# Fitting a nanobody to the helical face of an HPt domain

The surface this nanobody covers belongs to an HPt domain-containing protein from Roseobacteraceae. It is mostly helical, with a tryptophan and several aliphatic side chains lying among acidic and other polar residues.

Target sequence: MIHETQGLPGVDRIQTRFLDMLKDRQATIANLALGAWEGDTVEDINESLTQARGILHQIAATAGSISFDDLGATARACGLKIDDHLKGPDADLALCPGELVLYMDHFVQSCGALIEQHPQLVRV

Starting nanobody: QVQLQESGGGLVQAGGSLRLSCKASGITVKDALMTWYRQAPGKERELVALILSSGLSGTVDSVKGRFTISRDNVQNTVYLEMNNLKPEDTAVYYCNAQSIRSNSEYWGQGTQVTVSS

Predicted structure:
Amino acid sequence: MIHETQGLPGVDRIQTRFLDMLKDRQATIANLALGAWEGDTVEDINESLTQARGILHQIAATAGSISFDDLGATARACGLKIDDHLKGPDADLALCPGELVLYMDHFVQSCGALIEQHPQLVRV
Amino acid sequence: QVQLQESGGGLVQAGGSLRLSCKASGITVKDALMTWYRQAPGKERELVALILSSGLSGTVDSVKGRFTISRDNVQNTVYLEMNNLKPEDTAVYYCNAQSIRSNSEYWGQGTQVTVSS
């Protein structure tokens, strides 16, 4: 049965590497979300969110080129929510909104769904 | 289709303990962000504790060290263990689930917790 790939040489190897990295990246984002939510200072909260935004930006920039367009869009949406908080009036509060944590966990759930959909591409 | 059913609330003296349960059907708790909220009379609903789909969990500062959220994936149930209860913990406690797979947010009906001095 034909896979709906783009027909580019080495695409499944690139997708495999992306999914392997995604396992670590999604775990990191989950830890950063919890760290931001539990954070006691503006500096610690915003550093955690900034690190998560950086990872999300990298995913958003690359996922579409290897046919993971939906994940890329989800990463971009989550990154924009982090930006809205960091640019907004609440960025000076020592408080990470629970809604922002929900957006970050939404992305983590999207990663899990993608990995589950491609078991043949994911290394042990 | 999706239902969240809270139980375990009640009246307890200060210093006491309760365990709230949230039994889910139509959604798999392992694959969702599961959250406990509470609402005291005259106040807005506030987040109390969450467990991420990854399994990492946390509580707000006011209940840290006293409340613990946990998940039983076999029973498809989330718990809030509340120890050393204080009168300020008096509220209706709500279970909340959010999943991208259903693109939906779900709420339980709530369970009353009343802490007397």

All structures and binding changes here are computed, not measured. Numbering runs sequentially along each chain, without an antibody scheme. Each mutant is built on and compared with the working design, the best so far.

## L to I at position 33, S to G at 53, Q to W at 98, I to T at 100

Binder L33 in CDR1 touches target L102 and D105, and S53 in CDR2 hydrogen-bonds to that aspartate. In CDR3, Q98 and I100 make backbone hydrogen bonds with target Q109.

With these substitutions, the binder likely ranks far below the start. No reliable pose emerges, so the cause is unclear.

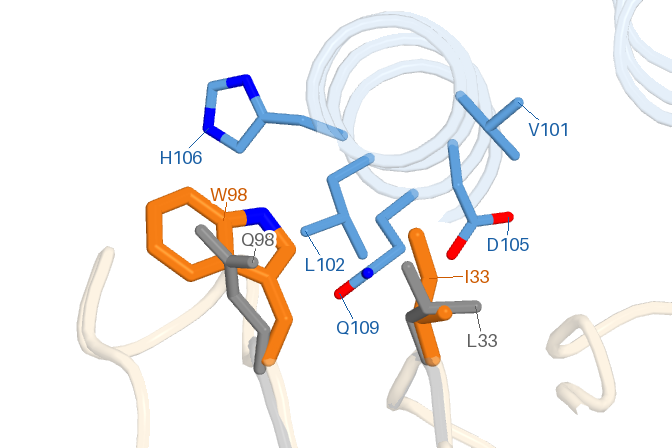
Q to W at position 98 and L to I at 33, overlaid on the earlier pose near target L102, D105 and Q109, with old side chains gray, new ones orange and target residues blue. Throughout, dashed lines are the polar contacts of just the one model drawn; the description keeps to bonds found in a majority of the models.

## I to L at position 100

Besides its backbone bond, binder I100 rests against target H106, Q109 and S110.

The takeaway for leucine is that predicted binding deteriorates. It keeps the other contacts but loses target H106, suggesting that a branch nearer the backbone fits better.

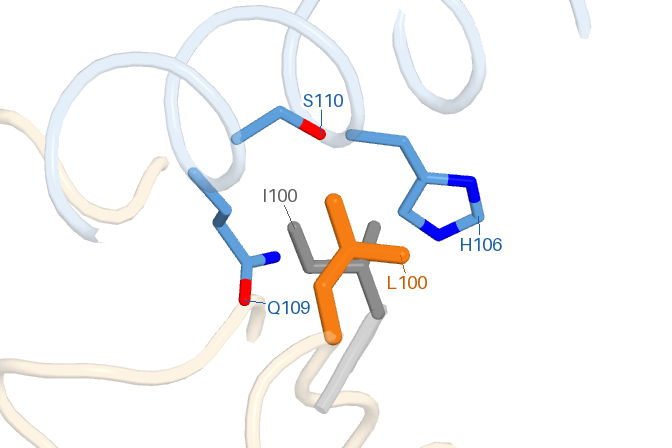
I to L at position 100, beside target H106, Q109 and S110.

## I to V at position 100

This trims a carbon from the same isoleucine, which lies against target H106, Q109 and S110.

Modelled association is favored over the start, and this mutant becomes the working design. Valine gives up target S110 but keeps H106, Q109 and the backbone bond. Binder R101 gains target A113, although binder D31 approaches the like-charged target E116. Valine probably preserves the useful beta branch with less bulk to accommodate.

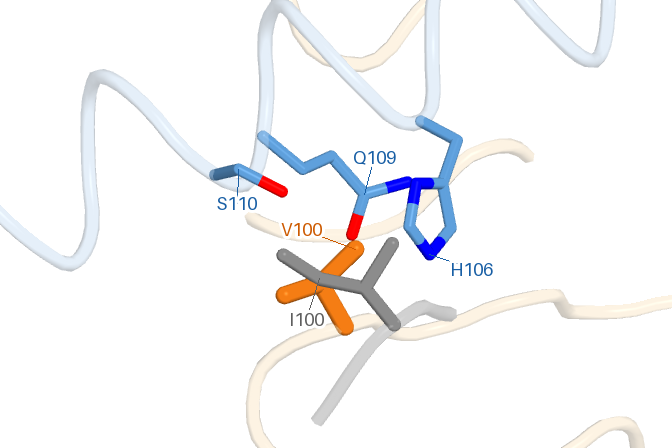
I to V at position 100, beside target H106, Q109 and S110.

## S to G at position 53, S to T at 54, G to Q at 58, R to K at 101

Binder S53 hydrogen-bonds to target D105, while its CDR2 neighbors S54 and G58 only graze the surface. R101 in CDR3 forms a salt bridge with target E116.

This mutant is expected to stick far worse than the working design and cannot be placed with confidence. Losing the hydroxyl at position 53 is one plausible contributor.

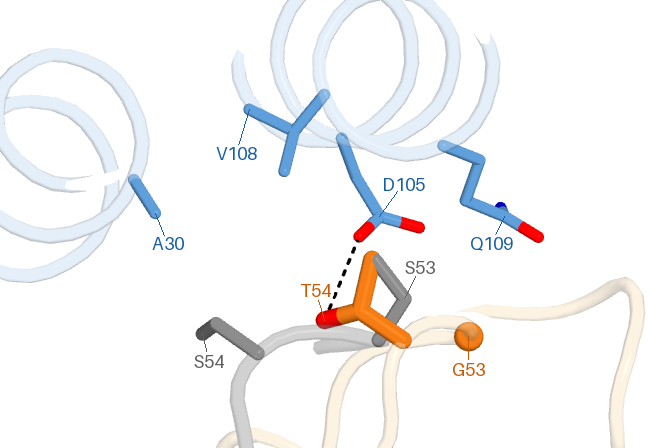
S to G at position 53 and S to T at 54, near target A30, D105 and Q109.

## L to M at position 50, L to H at 56, T to G at 59, Q to S at 98

In CDR2, L50 meets target W37, L56 covers target A30, N31 and L34, and T59 skims target W37 and E38. Binder Q98 has its backbone bond to target Q109.

The check on predicted affinity reads down. Binder M50 adds target L34, G59 gains a backbone bond to target E38, and H56 shifts to target A27 and A30. However, binder S98 and V100 both let go of target Q109, which may outweigh the gains.

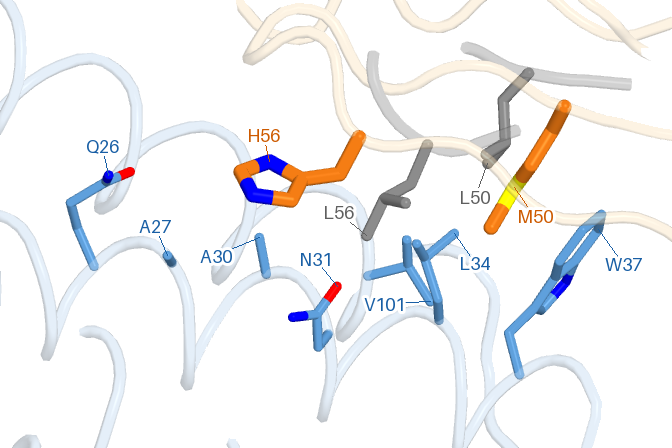
L to H at position 56 and L to M at 50, near target A27, A30, L34 and W37.

## L to N at position 33, L to T at 56, S to H at 99, V to Y at 100

Binder L33 and L56 supply nonpolar contact around target L102 and A30, respectively. In CDR3, S99 brushes target Q109 and V100 sits against target H106 and Q109.

This binder likely ranks far below the working design, and its pose is unresolved. Making two contact leucines polar may hurt, as may a bulky ring at position 100.

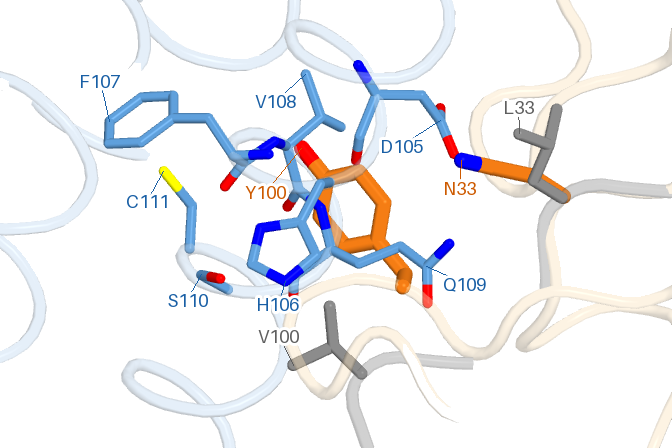
V to Y at position 100 and L to N at 33, overlaid on the earlier pose near target D105, H106 and Q109.

## S to L at position 99

Binder S99 has only marginal contact with target Q109, but both its neighbors make backbone bonds to it.

Here the takeaway is that computed binding deteriorates sharply. The pose shifts, the leucine merely grazes target L102, and both neighboring bonds disappear. Leucine seems incompatible with this particular arrangement of CDR3.

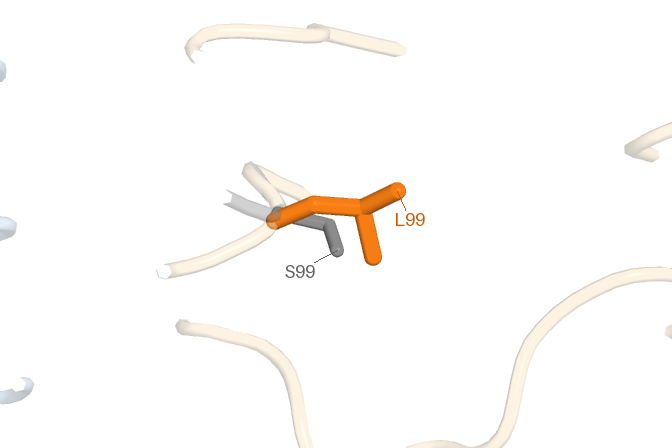
S to L at position 99, with the old binder overlaid on the new pose and no target residue near enough to draw.

## K to S at position 30, S to T at 99, V to I at 100, R to Y at 101

K30 in CDR1 has no lasting target contact, and S99 in CDR3 has very little. Binder V100 holds target H106 and Q109, while binder R101 reaches target A113 and E116.

Predicted association is strongly disfavored relative to the working design. Of the new residues, only I100 stays in contact, with target H106 alone. A looser CDR3 grip is the likely cause.

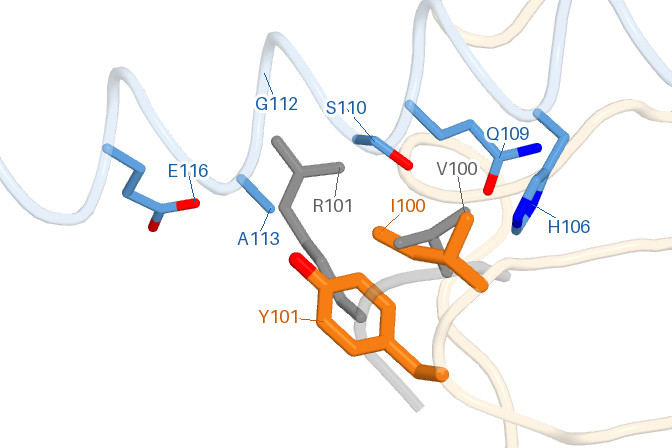
V to I at position 100 and R to Y at 101, near target H106, Q109, A113 and E116.

## Q to R at position 98

Binder Q98 contributes a backbone hydrogen bond to target Q109.

The mutant is expected to stick about as well as the working design, which stays unchanged. Arginine keeps the bond, as a backbone interaction often allows, and adds contact with target L102. It finds no salt bridge here, and framework D61 approaches the like-charged target D40, perhaps offsetting any gain.

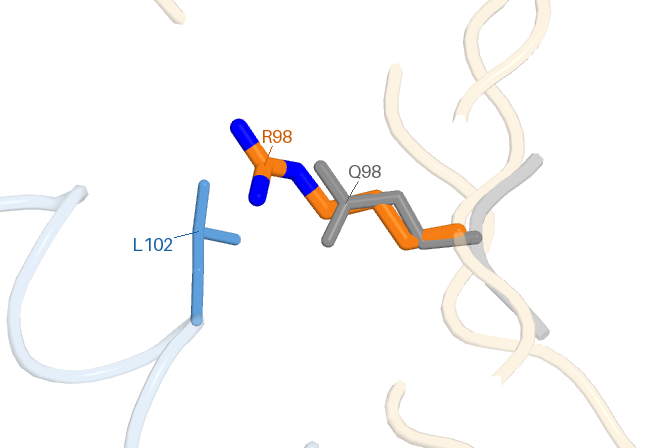
Q to R at position 98, beside target L102.

## S to D at position 53, S to R at 54, Q to W at 98

Binder S53 bonds to target D105, S54 lightly touches target A30 and D105, and Q98 bonds to target Q109.

Predicted affinity is flagged as far lower, with no dependable pose. Placing an aspartate beside target D105 could cause repulsion, though that substitution is not tested alone.

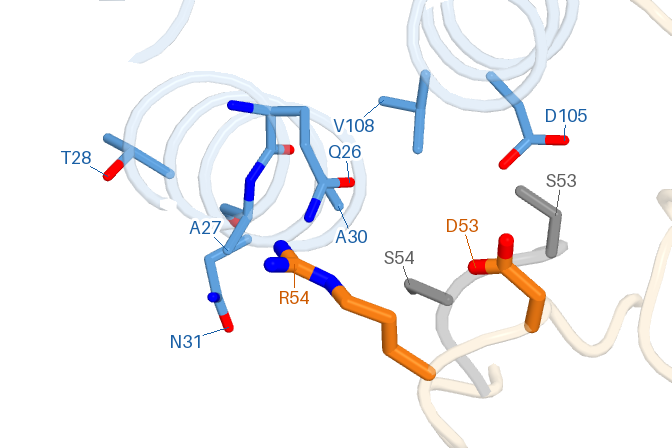
S to D at position 53 and S to R at 54, overlaid on the earlier pose near target A30 and D105.

## A to G at position 32, L to M at 52, R to A at 101

A32 in CDR1 grazes target Q109, L52 in CDR2 leans on target D105, and R101 in CDR3 pairs with target E116.

With these substitutions, the binder likely ranks above the working design, and all three are carried forward. Binder M52 spans target A30, A33, V101 and D105, suggesting that its flexible chain fills this largely nonpolar patch better. The salt bridge goes, but so does the like-charge pairing of binder D31 with target E116. D31 now makes a backbone bond to target Q109, replacing those from binder Q98 and V100. No single substitution can take the credit.

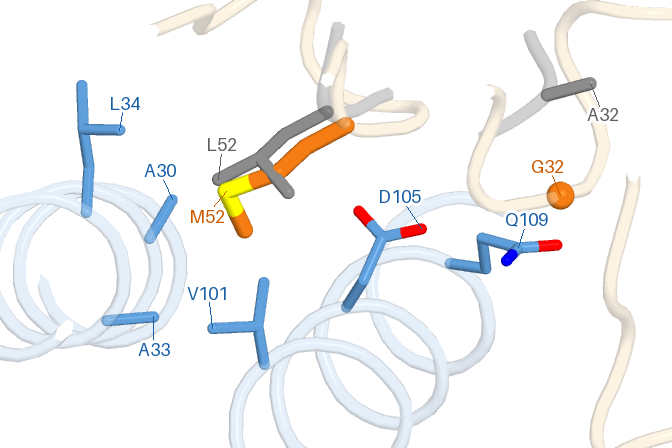
L to M at position 52 and A to G at 32, near target A30, A33, V101, D105 and Q109.

## K to S at position 30, G to L at 32, Q to R at 98, S to L at 99

Binder K30 and S99 make no persistent contact, G32 skims target D105 and Q109, and Q98 now lies against target L102.

The takeaway is that predicted binding improves, making this the working design. Binder R98 keeps target L102 and forms a salt bridge with target E99, while binder L33 gains a backbone bond to target D105. Both may help, whereas the other new side chains touch little or nothing. Leucine at position 99 is perhaps tolerated now because the flanking backbone bonds it disrupted earlier are already gone.

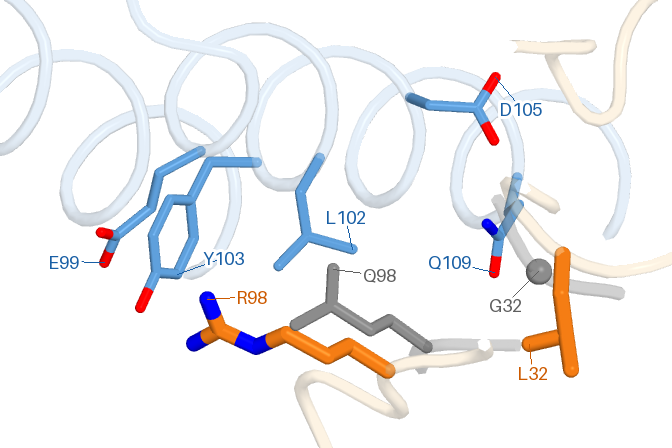
Q to R at position 98 and G to L at 32, near target E99, L102, D105 and Q109.

## L to F at position 32, L to I at 33, G to R at 58, R to Y at 98

Binder L32 and G58 are peripheral. Binder L33 contacts target V101, L102 and D105, and R98 pairs with target E99.

Computed association is heavily disfavored relative to the working design, and the placement is uncertain. Tyrosine cannot keep the salt bridge, and isoleucine may fit poorly at position 33.

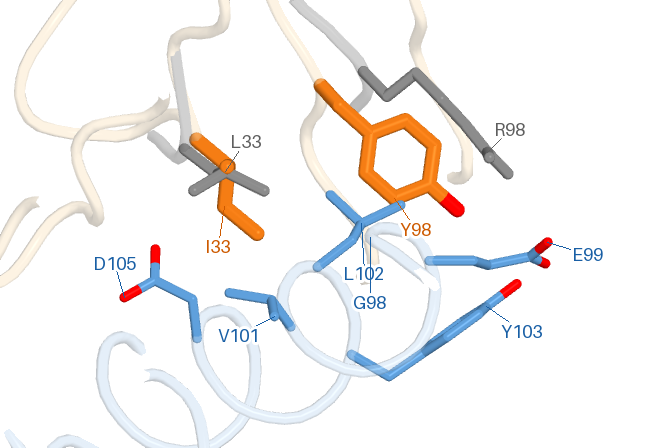
L to I at position 33 and R to Y at 98, overlaid on the earlier pose near target E99, V101, L102 and D105.

## L to Y at position 50, S to F at 54, L to I at 56, V to H at 100

Binder L50 touches target W37 and V101, S54 brushes target A30 and D105, and L56 meets target A30 and N31. Binder V100 nestles among target L102, Y103 and H106.

This mutant is predicted to stick far worse than the working design. The new rings may crowd the interface, but there is no trustworthy pose to confirm it.

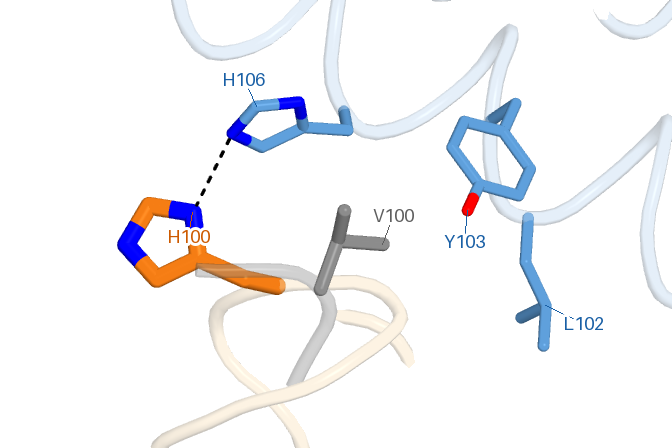
V to H at position 100, near target L102, Y103 and H106.

## M to L at position 52, R to W at 98, V to I at 100

Binder M52 covers target A30, V101 and D105, R98 engages target E99 and L102, and V100 contacts target L102, Y103 and H106.

The check on modelled affinity shows a large drop. Binder L52 retains only target D105, W98 touches the same partners without a salt bridge, and I100 loses target Y103. Binder L33 also loses its backbone bond. These losses probably add up.

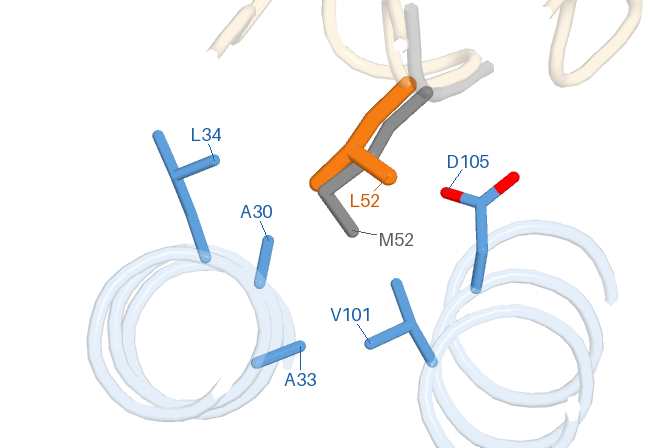
M to L at position 52, near target A30, V101 and D105.

## What this target wants from a binder

The best design combines K to S at position 30, A to L at 32, L to M at 52, Q to R at 98, S to L at 99, I to V at 100 and R to A at 101. It is predicted to bind far better than the start, with a confidently modelled interface.

Final nanobody: QVQLQESGGGLVQAGGSLRLSCKASGITVSDLLMTWYRQAPGKERELVALIMSSGLSGTVDSVKGRFTISRDNVQNTVYLEMNNLKPEDTAVYYCNARLVASNSEYWGQGTQVTVSS

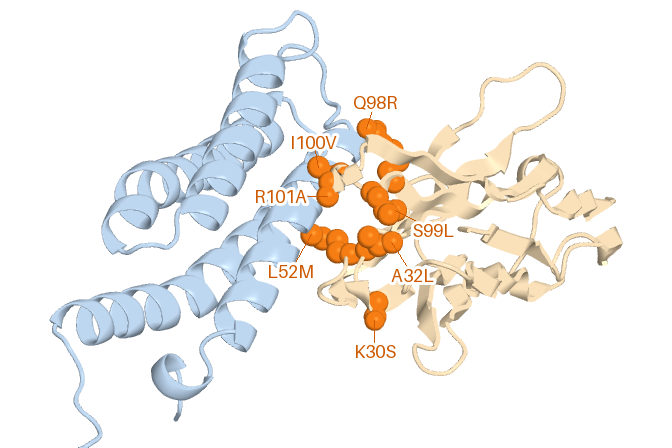
The final complex, with the target pale blue, the binder pale orange and side chains that differ from the start as orange spheres.

The predictions favor aliphatic binder side chains over the nonpolar surface: L47, L50 and V60 around target W37, L33 on target V101 and L102, and M52 and L56 by target A30. At position 100, compact valine fares best beside target H106.

The favored polar contacts are hydrogen bonds from binder S53 and L33 to target D105, and from binder D31 to target Q109. Positive binder residues complement the acidic edge, R98 with target E99 and framework K64 with target E38. The salt bridge to target E116 appears dispensable.

The predictions disfavor mutants that replace binder L33 or S53, or enlarge V100, though much of that evidence comes from combined substitutions. They also depend on context: leucine at position 99 is harmful alone and arginine at 98 is neutral, yet both belong to the best design once their surroundings change.